Engineer: What surface does this minibinder cover on the bacterial ferric uptake regulation protein?

Target sequence: MADSHADEVAAIRARIRGTGLRSTSARIAVLQHLQAASAPLTHAEIATELVPQGFDKATVYRNLIDLTDAGIVSRSELGDHVWRFEVRGEGAGHDGEHPHFVCVSCGSVTCLGDVKITPTKKKEWADIADISEVLLKGHCVNCA

Starting binder: NEEQREYDAADDRFDRQFDREAAEQEEAALAAGDFDAFARLYRRYKRRFFRRVERRRRRRRGQ

Folding the sequences together gives this model.
Amino acid sequence: MADSHADEVAAIRARIRGTGLRSTSARIAVLQHLQAASAPLTHAEIATELVPQGFDKATVYRNLIDLTDAGIVSRSELGDHVWRFEVRGEGAGHDGEHPHFVCVSCGSVTCLGDVKITPTKKKEWADIADISEVLLKGHCVNCA
Amino acid sequence: NEEQREYDAADDRFDRQFDREAAEQEEAALAAGDFDAFARLYRRYKRRFFRRVERRRRRRRGQ
């Protein structure tokens, strides 16, 4: 698939423009990197990848904030007092909040996009209007 | 349309003309490792910039 990179960039550009933002090279690079990641990334991890490619660190951060404010990127804190960023689900039509699993031994993070939380007893949930985040903690297979 | 073109042009100007003072304050927050402060400074400047753009647009339309 010789043009898979060009198709990816075109889709990213269209998504950015769909929010009303201009599709700058910095915004495309940030979103492209987040899409390739297997877990949510900190702002420092994003900069570590993009600054060597010629992007100024402040520019990376400004675009990360713009993408988050536009709703393309979601931000979460996973119990370690550090904000992490990931591409929000495009086709779901909801806020894109997914359960995350964090290994308490090694700190690895897994996105549980296919996991659903369903209450088994309505009385226990009577005072809960909505759930904005679900975080699961335990031991990964390497630390079990 | 004309409203979209005005916002695109302002967005271009913002990207090129970011206030030097705001950039210096952002750099200080980055040096301190304070991403939340950086985000607050950036969002505040952005709001002020585009609020000014909106006021100029209304005045030029001849109220």

Analyst: Its two helices cover a target helix bearing Tyr61, Arg62, Ile65 and Asp66, nearby aromatic residues, and a basic patch around Arg22 and Arg27. All structures and binding effects here are computed, not measured.

Engineer: Call the best design so far the parent. What does p.Asp12Glu do in the binder's first helix?

Analyst: Asp12 lies against target Arg22 and forms a salt bridge with it. The candidate ranks better and becomes the parent. Glu12 has no lasting target contact, so the contacts leave this gain unexplained.

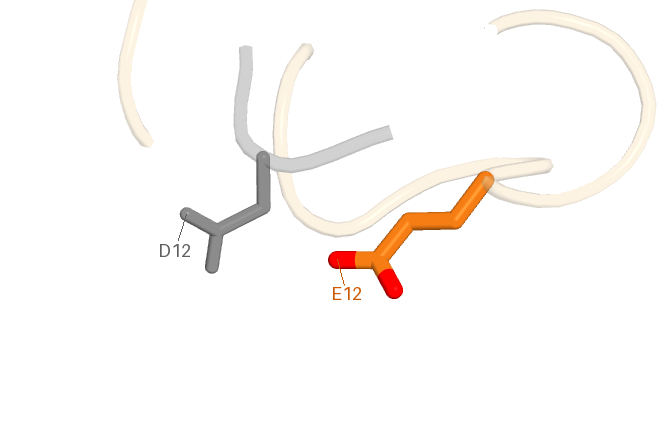
The p.Asp12Glu site, with the old side chain gray and the new orange; target residues, blue in close-ups, are too distant to appear. Throughout, dashed lines are the polar contacts of just the one model drawn; the text goes by what most predictions agree on, which may be fewer bonds.

Engineer: And p.Arg43Tyr, in the second helix?

Analyst: Arg43 touches target Ile65 and pairs with Asp69. This mutation is predicted to diminish binding. Tyrosine touches both and hydrogen-bonds to Asp69, but the pose shifts, suggesting that the ring is awkward to accommodate.

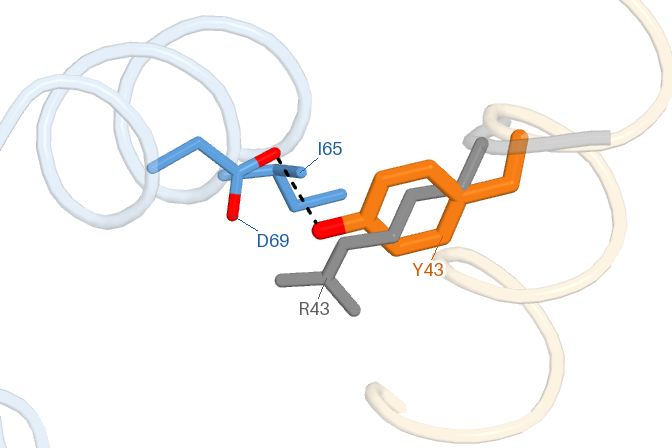
Binder p.Arg43Tyr with target Ile65 and Asp69.

Engineer: What about p.Asp36Ala?

Analyst: Early in the second helix, Asp36 pairs with target Arg75 and hydrogen-bonds to Trp83. The ranking hardly moves, and the parent stays. Alanine and binder Phe35 now both rest against target Trp83, perhaps offsetting the lost polar contacts.

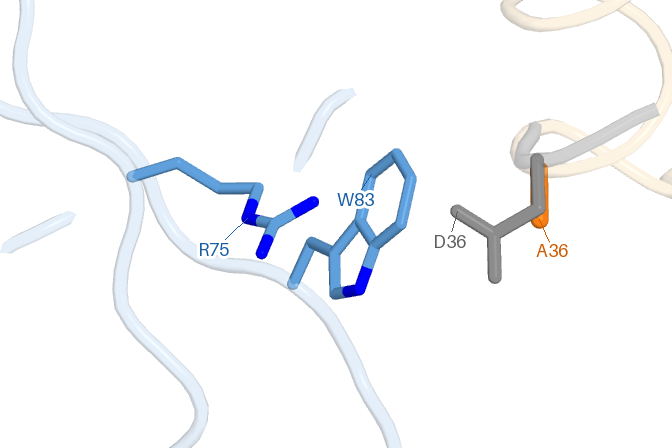
Binder p.Asp36Ala with target Arg75 and Trp83.

Engineer: Next door, how does p.Phe35Tyr fare?

Analyst: Phe35 nestles among target His43, Tyr61, Leu64, Ile65 and Phe85. The candidate is expected to be a weaker binder. Tyrosine keeps those neighbours except Leu64; its hydroxyl probably suits this largely nonpolar pocket poorly.

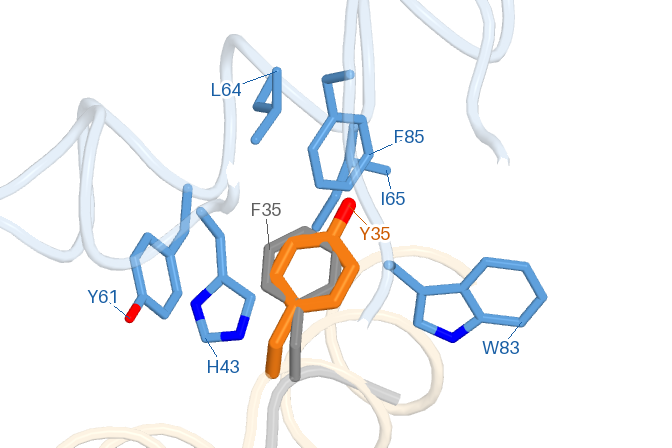
Binder p.Phe35Tyr amid target His43, Tyr61, Leu64, Ile65, Trp83 and Phe85.

Engineer: What happens with p.Asp11Glu, in the first helix?

Analyst: Asp11 paired with target Arg22 and Arg27 in the starting design, but has no stable contact in the parent. The mutation is predicted to boost binding and is carried forward. Glu11 forms salt bridges with both arginines and a hydrogen bond to the Arg22 backbone, while binder Gln4 meets target Arg17. The extra methylene likely supplies useful reach, despite the like charge of target Asp66 nearby.

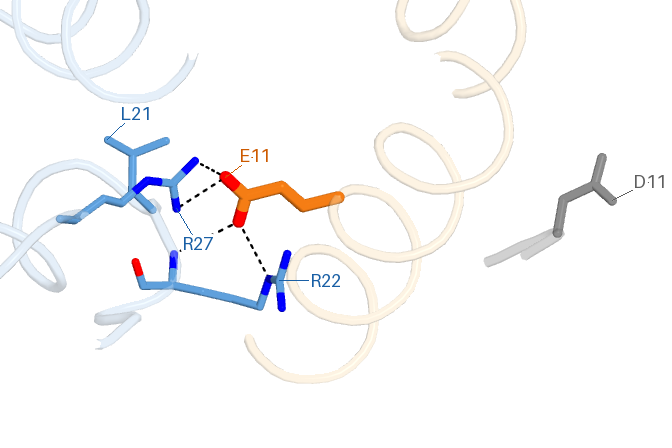
Binder p.Asp11Glu with target Leu21, Arg22 and Arg27.

Engineer: And p.Glu11Val at that same position?

Analyst: It replaces the glutamate holding those two target arginines, and the candidate ranks worse. Valine, short and uncharged, finds no steady partner, and binder Gln4 and Asp8 lose target Arg17. Glutamate may therefore help anchor this whole end of the helix.

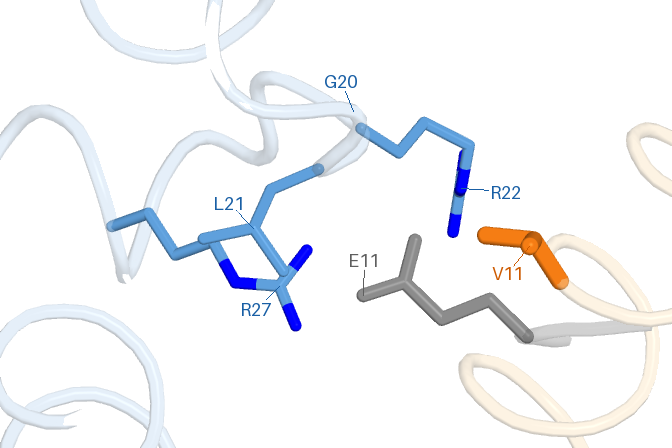
Binder p.Glu11Val with target Gly20, Leu21, Arg22 and Arg27.

Engineer: How about p.Phe35Glu?

Analyst: The parent's Phe35 still occupies the pocket around target Tyr61 and Ile65. This change is expected to reduce affinity greatly. Glutamate touches only Tyr61, and binder Lys46 loses its salt bridge to target Asp69. Together with the tyrosine result, this suggests that the pocket prefers a wholly nonpolar ring.

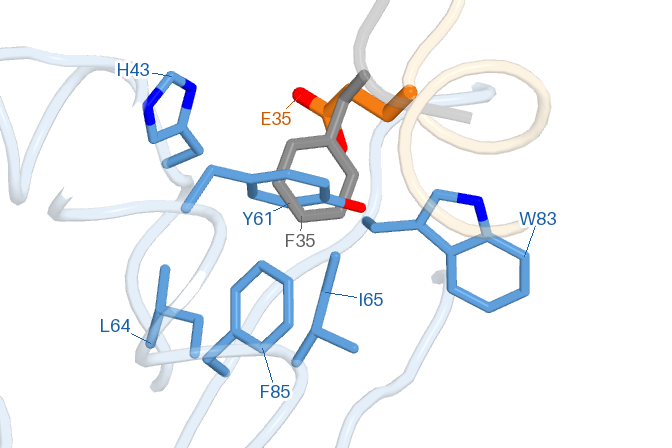
Binder p.Phe35Glu amid target His43, Tyr61, Leu64, Ile65, Trp83 and Phe85.

Engineer: What does p.Glu11Gln do?

Analyst: Glu11 engages target Arg27 and both the side chain and backbone of Arg22. The candidate ranks far worse. Glutamine only grazes target Arg27 and Asp66; binder Gln4 and Asp8 lose target Arg17, and binder Asp15 loses target Arg22. Since glutamine has similar length, the position seems to need negative charge as well as reach.

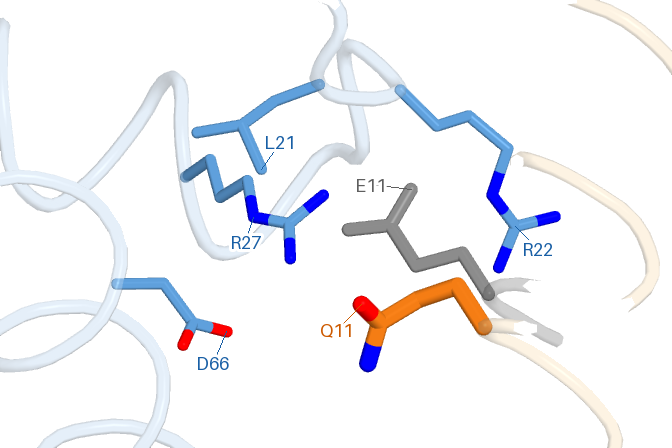
Binder p.Glu11Gln with target Leu21, Arg22, Arg27 and Asp66.

Engineer: And p.Leu30Val, late in the first helix?

Analyst: Leu30 lies against target Lys57, Ala58 and Tyr61. The candidate is expected to be a stronger binder and becomes the parent. Valine touches the same residues, so the contacts offer no clear explanation, though a smaller side chain may fit more easily.

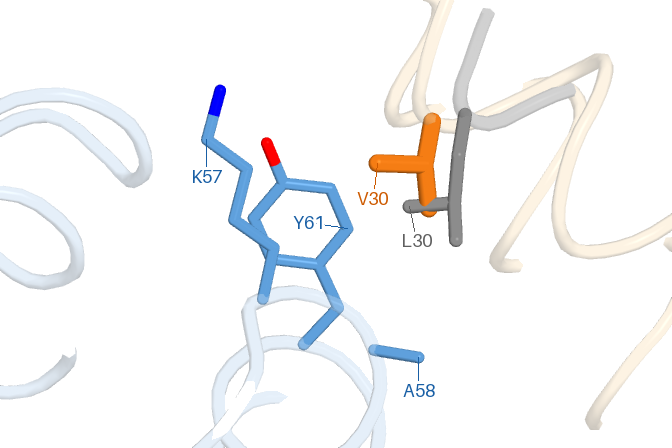
Binder p.Leu30Val with target Lys57, Ala58 and Tyr61.

Engineer: What comes of p.Ala39Asp, in the second helix?

Analyst: Ala39 rests on target Ile65. Predicted binding is essentially unchanged, so alanine stays. Aspartate keeps that contact and pairs with target Arg75, but binder Asp36 loses its own bridge to that arginine. One salt bridge apparently just replaces another.

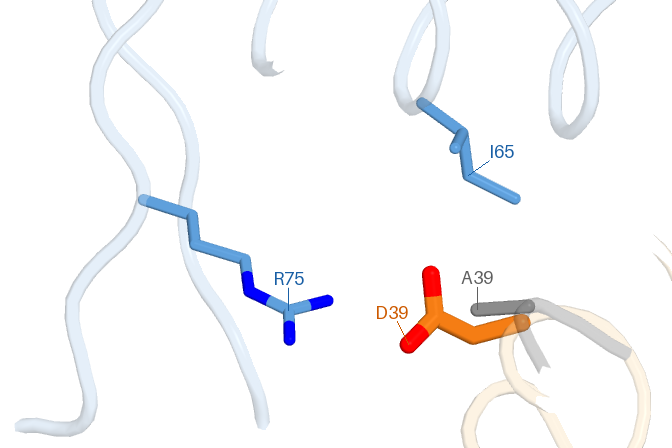
Binder p.Ala39Asp with target Ile65 and Arg75.

Engineer: A turn further along, what about p.Tyr42His?

Analyst: Tyr42 lies across target Arg62, Ile65 and Asp66, hydrogen-bonding to the aspartate. The mutation is predicted to diminish binding. Histidine preserves these contacts, but binder Glu26 and Val30 lose target Ala58, and binder Asp36 loses target Arg75. The shorter side chain may keep its partners at the expense of the fit elsewhere.

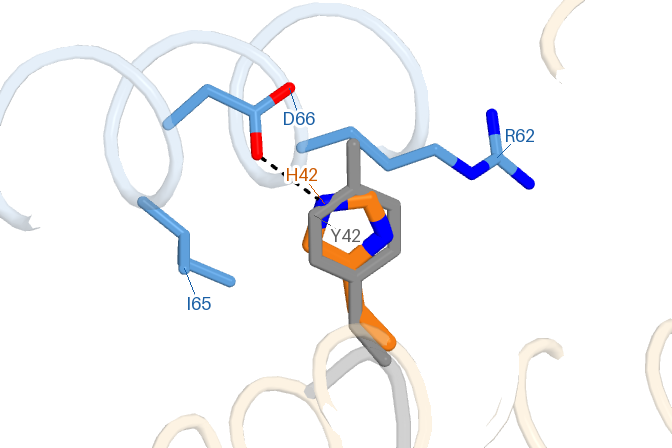
Binder p.Tyr42His with target Arg62, Ile65 and Asp66.

Engineer: How does p.Phe18Asp compare?

Analyst: Midway along the first helix, Phe18 leans on target Arg62. This candidate ranks far worse. It cannot be placed reliably on the target, so there are no new contacts to interpret. Possibly the ring's broad face against arginine provides support that a small acid cannot, despite its complementary charge.

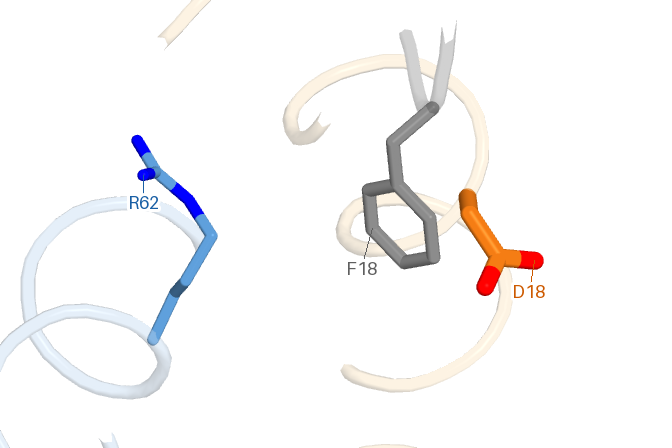
Binder p.Phe18Asp with target Arg62.

Engineer: And p.Asp8His, near the start of that helix?

Analyst: Asp8 pairs with target Arg17 and touches Arg22. The candidate ranks about level with the parent, which is retained. Histidine still touches Arg22 and hydrogen-bonds to the backbone of target Gly20, while binder Gln4 loses its hold on target Arg17 and Gly20. The new bond may compensate for the losses.

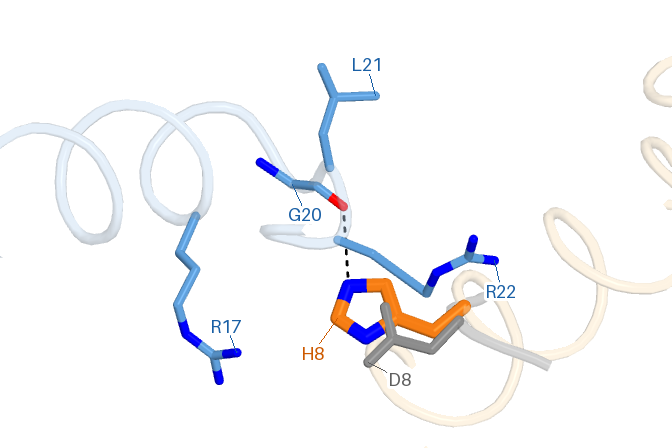
Binder p.Asp8His with target Arg17, Gly20, Leu21 and Arg22.

Engineer: What does p.Arg43Leu change?

Analyst: Arg43 contacts target Ile65 and pairs with Asp69, but also sits near the target's positive Arg75. Expected affinity is about the same, and arginine stays. Leucine keeps only the Ile65 contact, so losing the salt bridge may be balanced by relief from repulsion. That suggests tyrosine's problem here was shape more than lost charge.

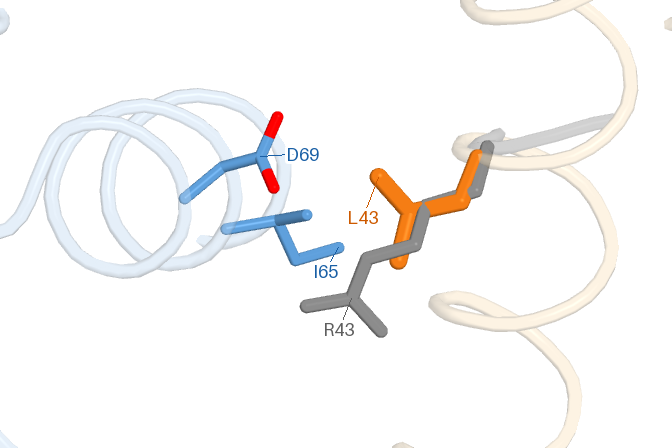
Binder p.Arg43Leu with target Ile65 and Asp69.

Engineer: What about p.Ala32Asp?

Analyst: Ala32 sits at the end of the first helix, with no persistent target contact. The candidate ranks worse. Aspartate has no such contact either, so the interface gives no explanation. It may destabilize the binder, since aspartate is generally unfavorable near a helix's C-terminal end.

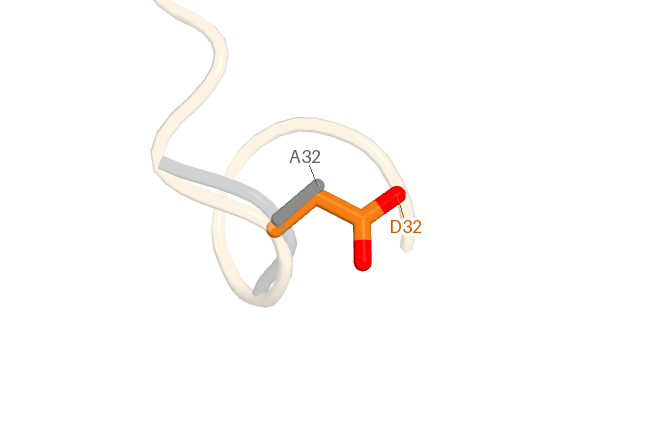
Binder p.Ala32Asp, with no target residue near enough to draw.

Engineer: And p.Phe18Trp?

Analyst: Phe18, again, lies against target Arg62. The mutation is expected to reduce affinity. Tryptophan still touches that arginine, but binder Asp19 loses its salt bridge to it, and binder Phe35 and Phe38 lose target Leu64 and Ala58, respectively. The larger ring probably disturbs the surrounding fit.

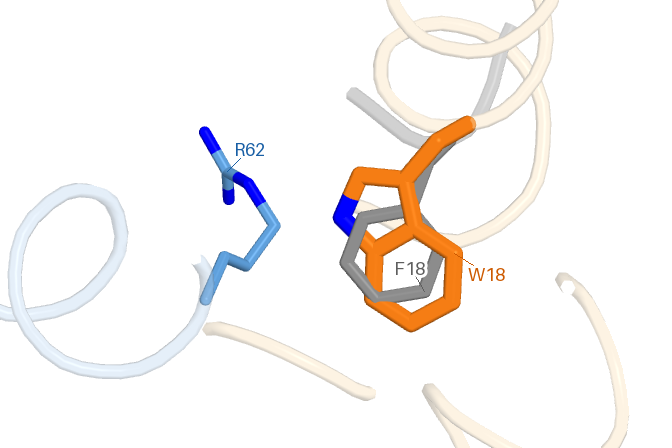
Binder p.Phe18Trp with target Arg62.

Engineer: Which design comes out best overall?

Analyst: The one carrying p.Asp11Glu + p.Asp12Glu + p.Leu30Val. It ranks far better than the start, and its interface is predicted with confidence.

Final binder: NEEQREYDAAEERFDRQFDREAAEQEEAAVAAGDFDAFARLYRRYKRRFFRRVERRRRRRRGQ

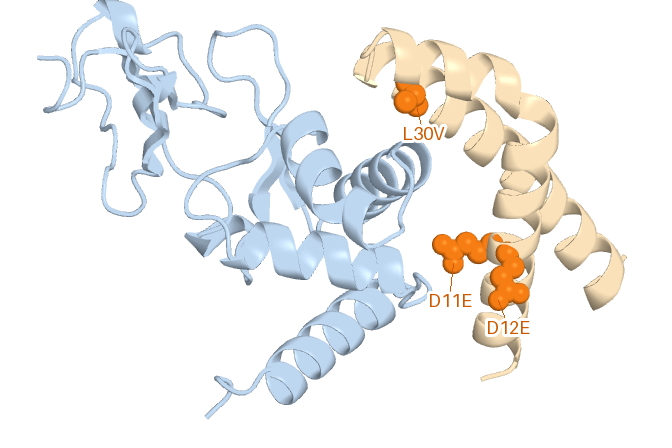
The final complex, with the target pale blue, the binder pale orange and the side chains from p.Asp11Glu + p.Asp12Glu + p.Leu30Val as orange spheres.

Engineer: So what does this target want from a binder?

Analyst: The predictions favor a nonpolar core flanked by complementary charges. In the core, binder Phe35 fills the pocket around target Tyr61 and Ile65, alongside binder Phe38, which was not varied. The binder does better with tyrosine than histidine at 42, with valine than leucine at 30, and with phenylalanine than either alternative at 18. Facing target Arg22 and Arg27, position 11 favors glutamate, apparently for both charge and reach. Glutamate is also preferred at 12, for unclear reasons.

Binder positions 8, 36, 39 and 43 each tolerate a substitution without gain. The predictions argue most strongly against an acid at 18 or 35 and glutamine at 11. They also disfavor valine at 11, tryptophan at 18, tyrosine at 35 or 43, and aspartate at 32.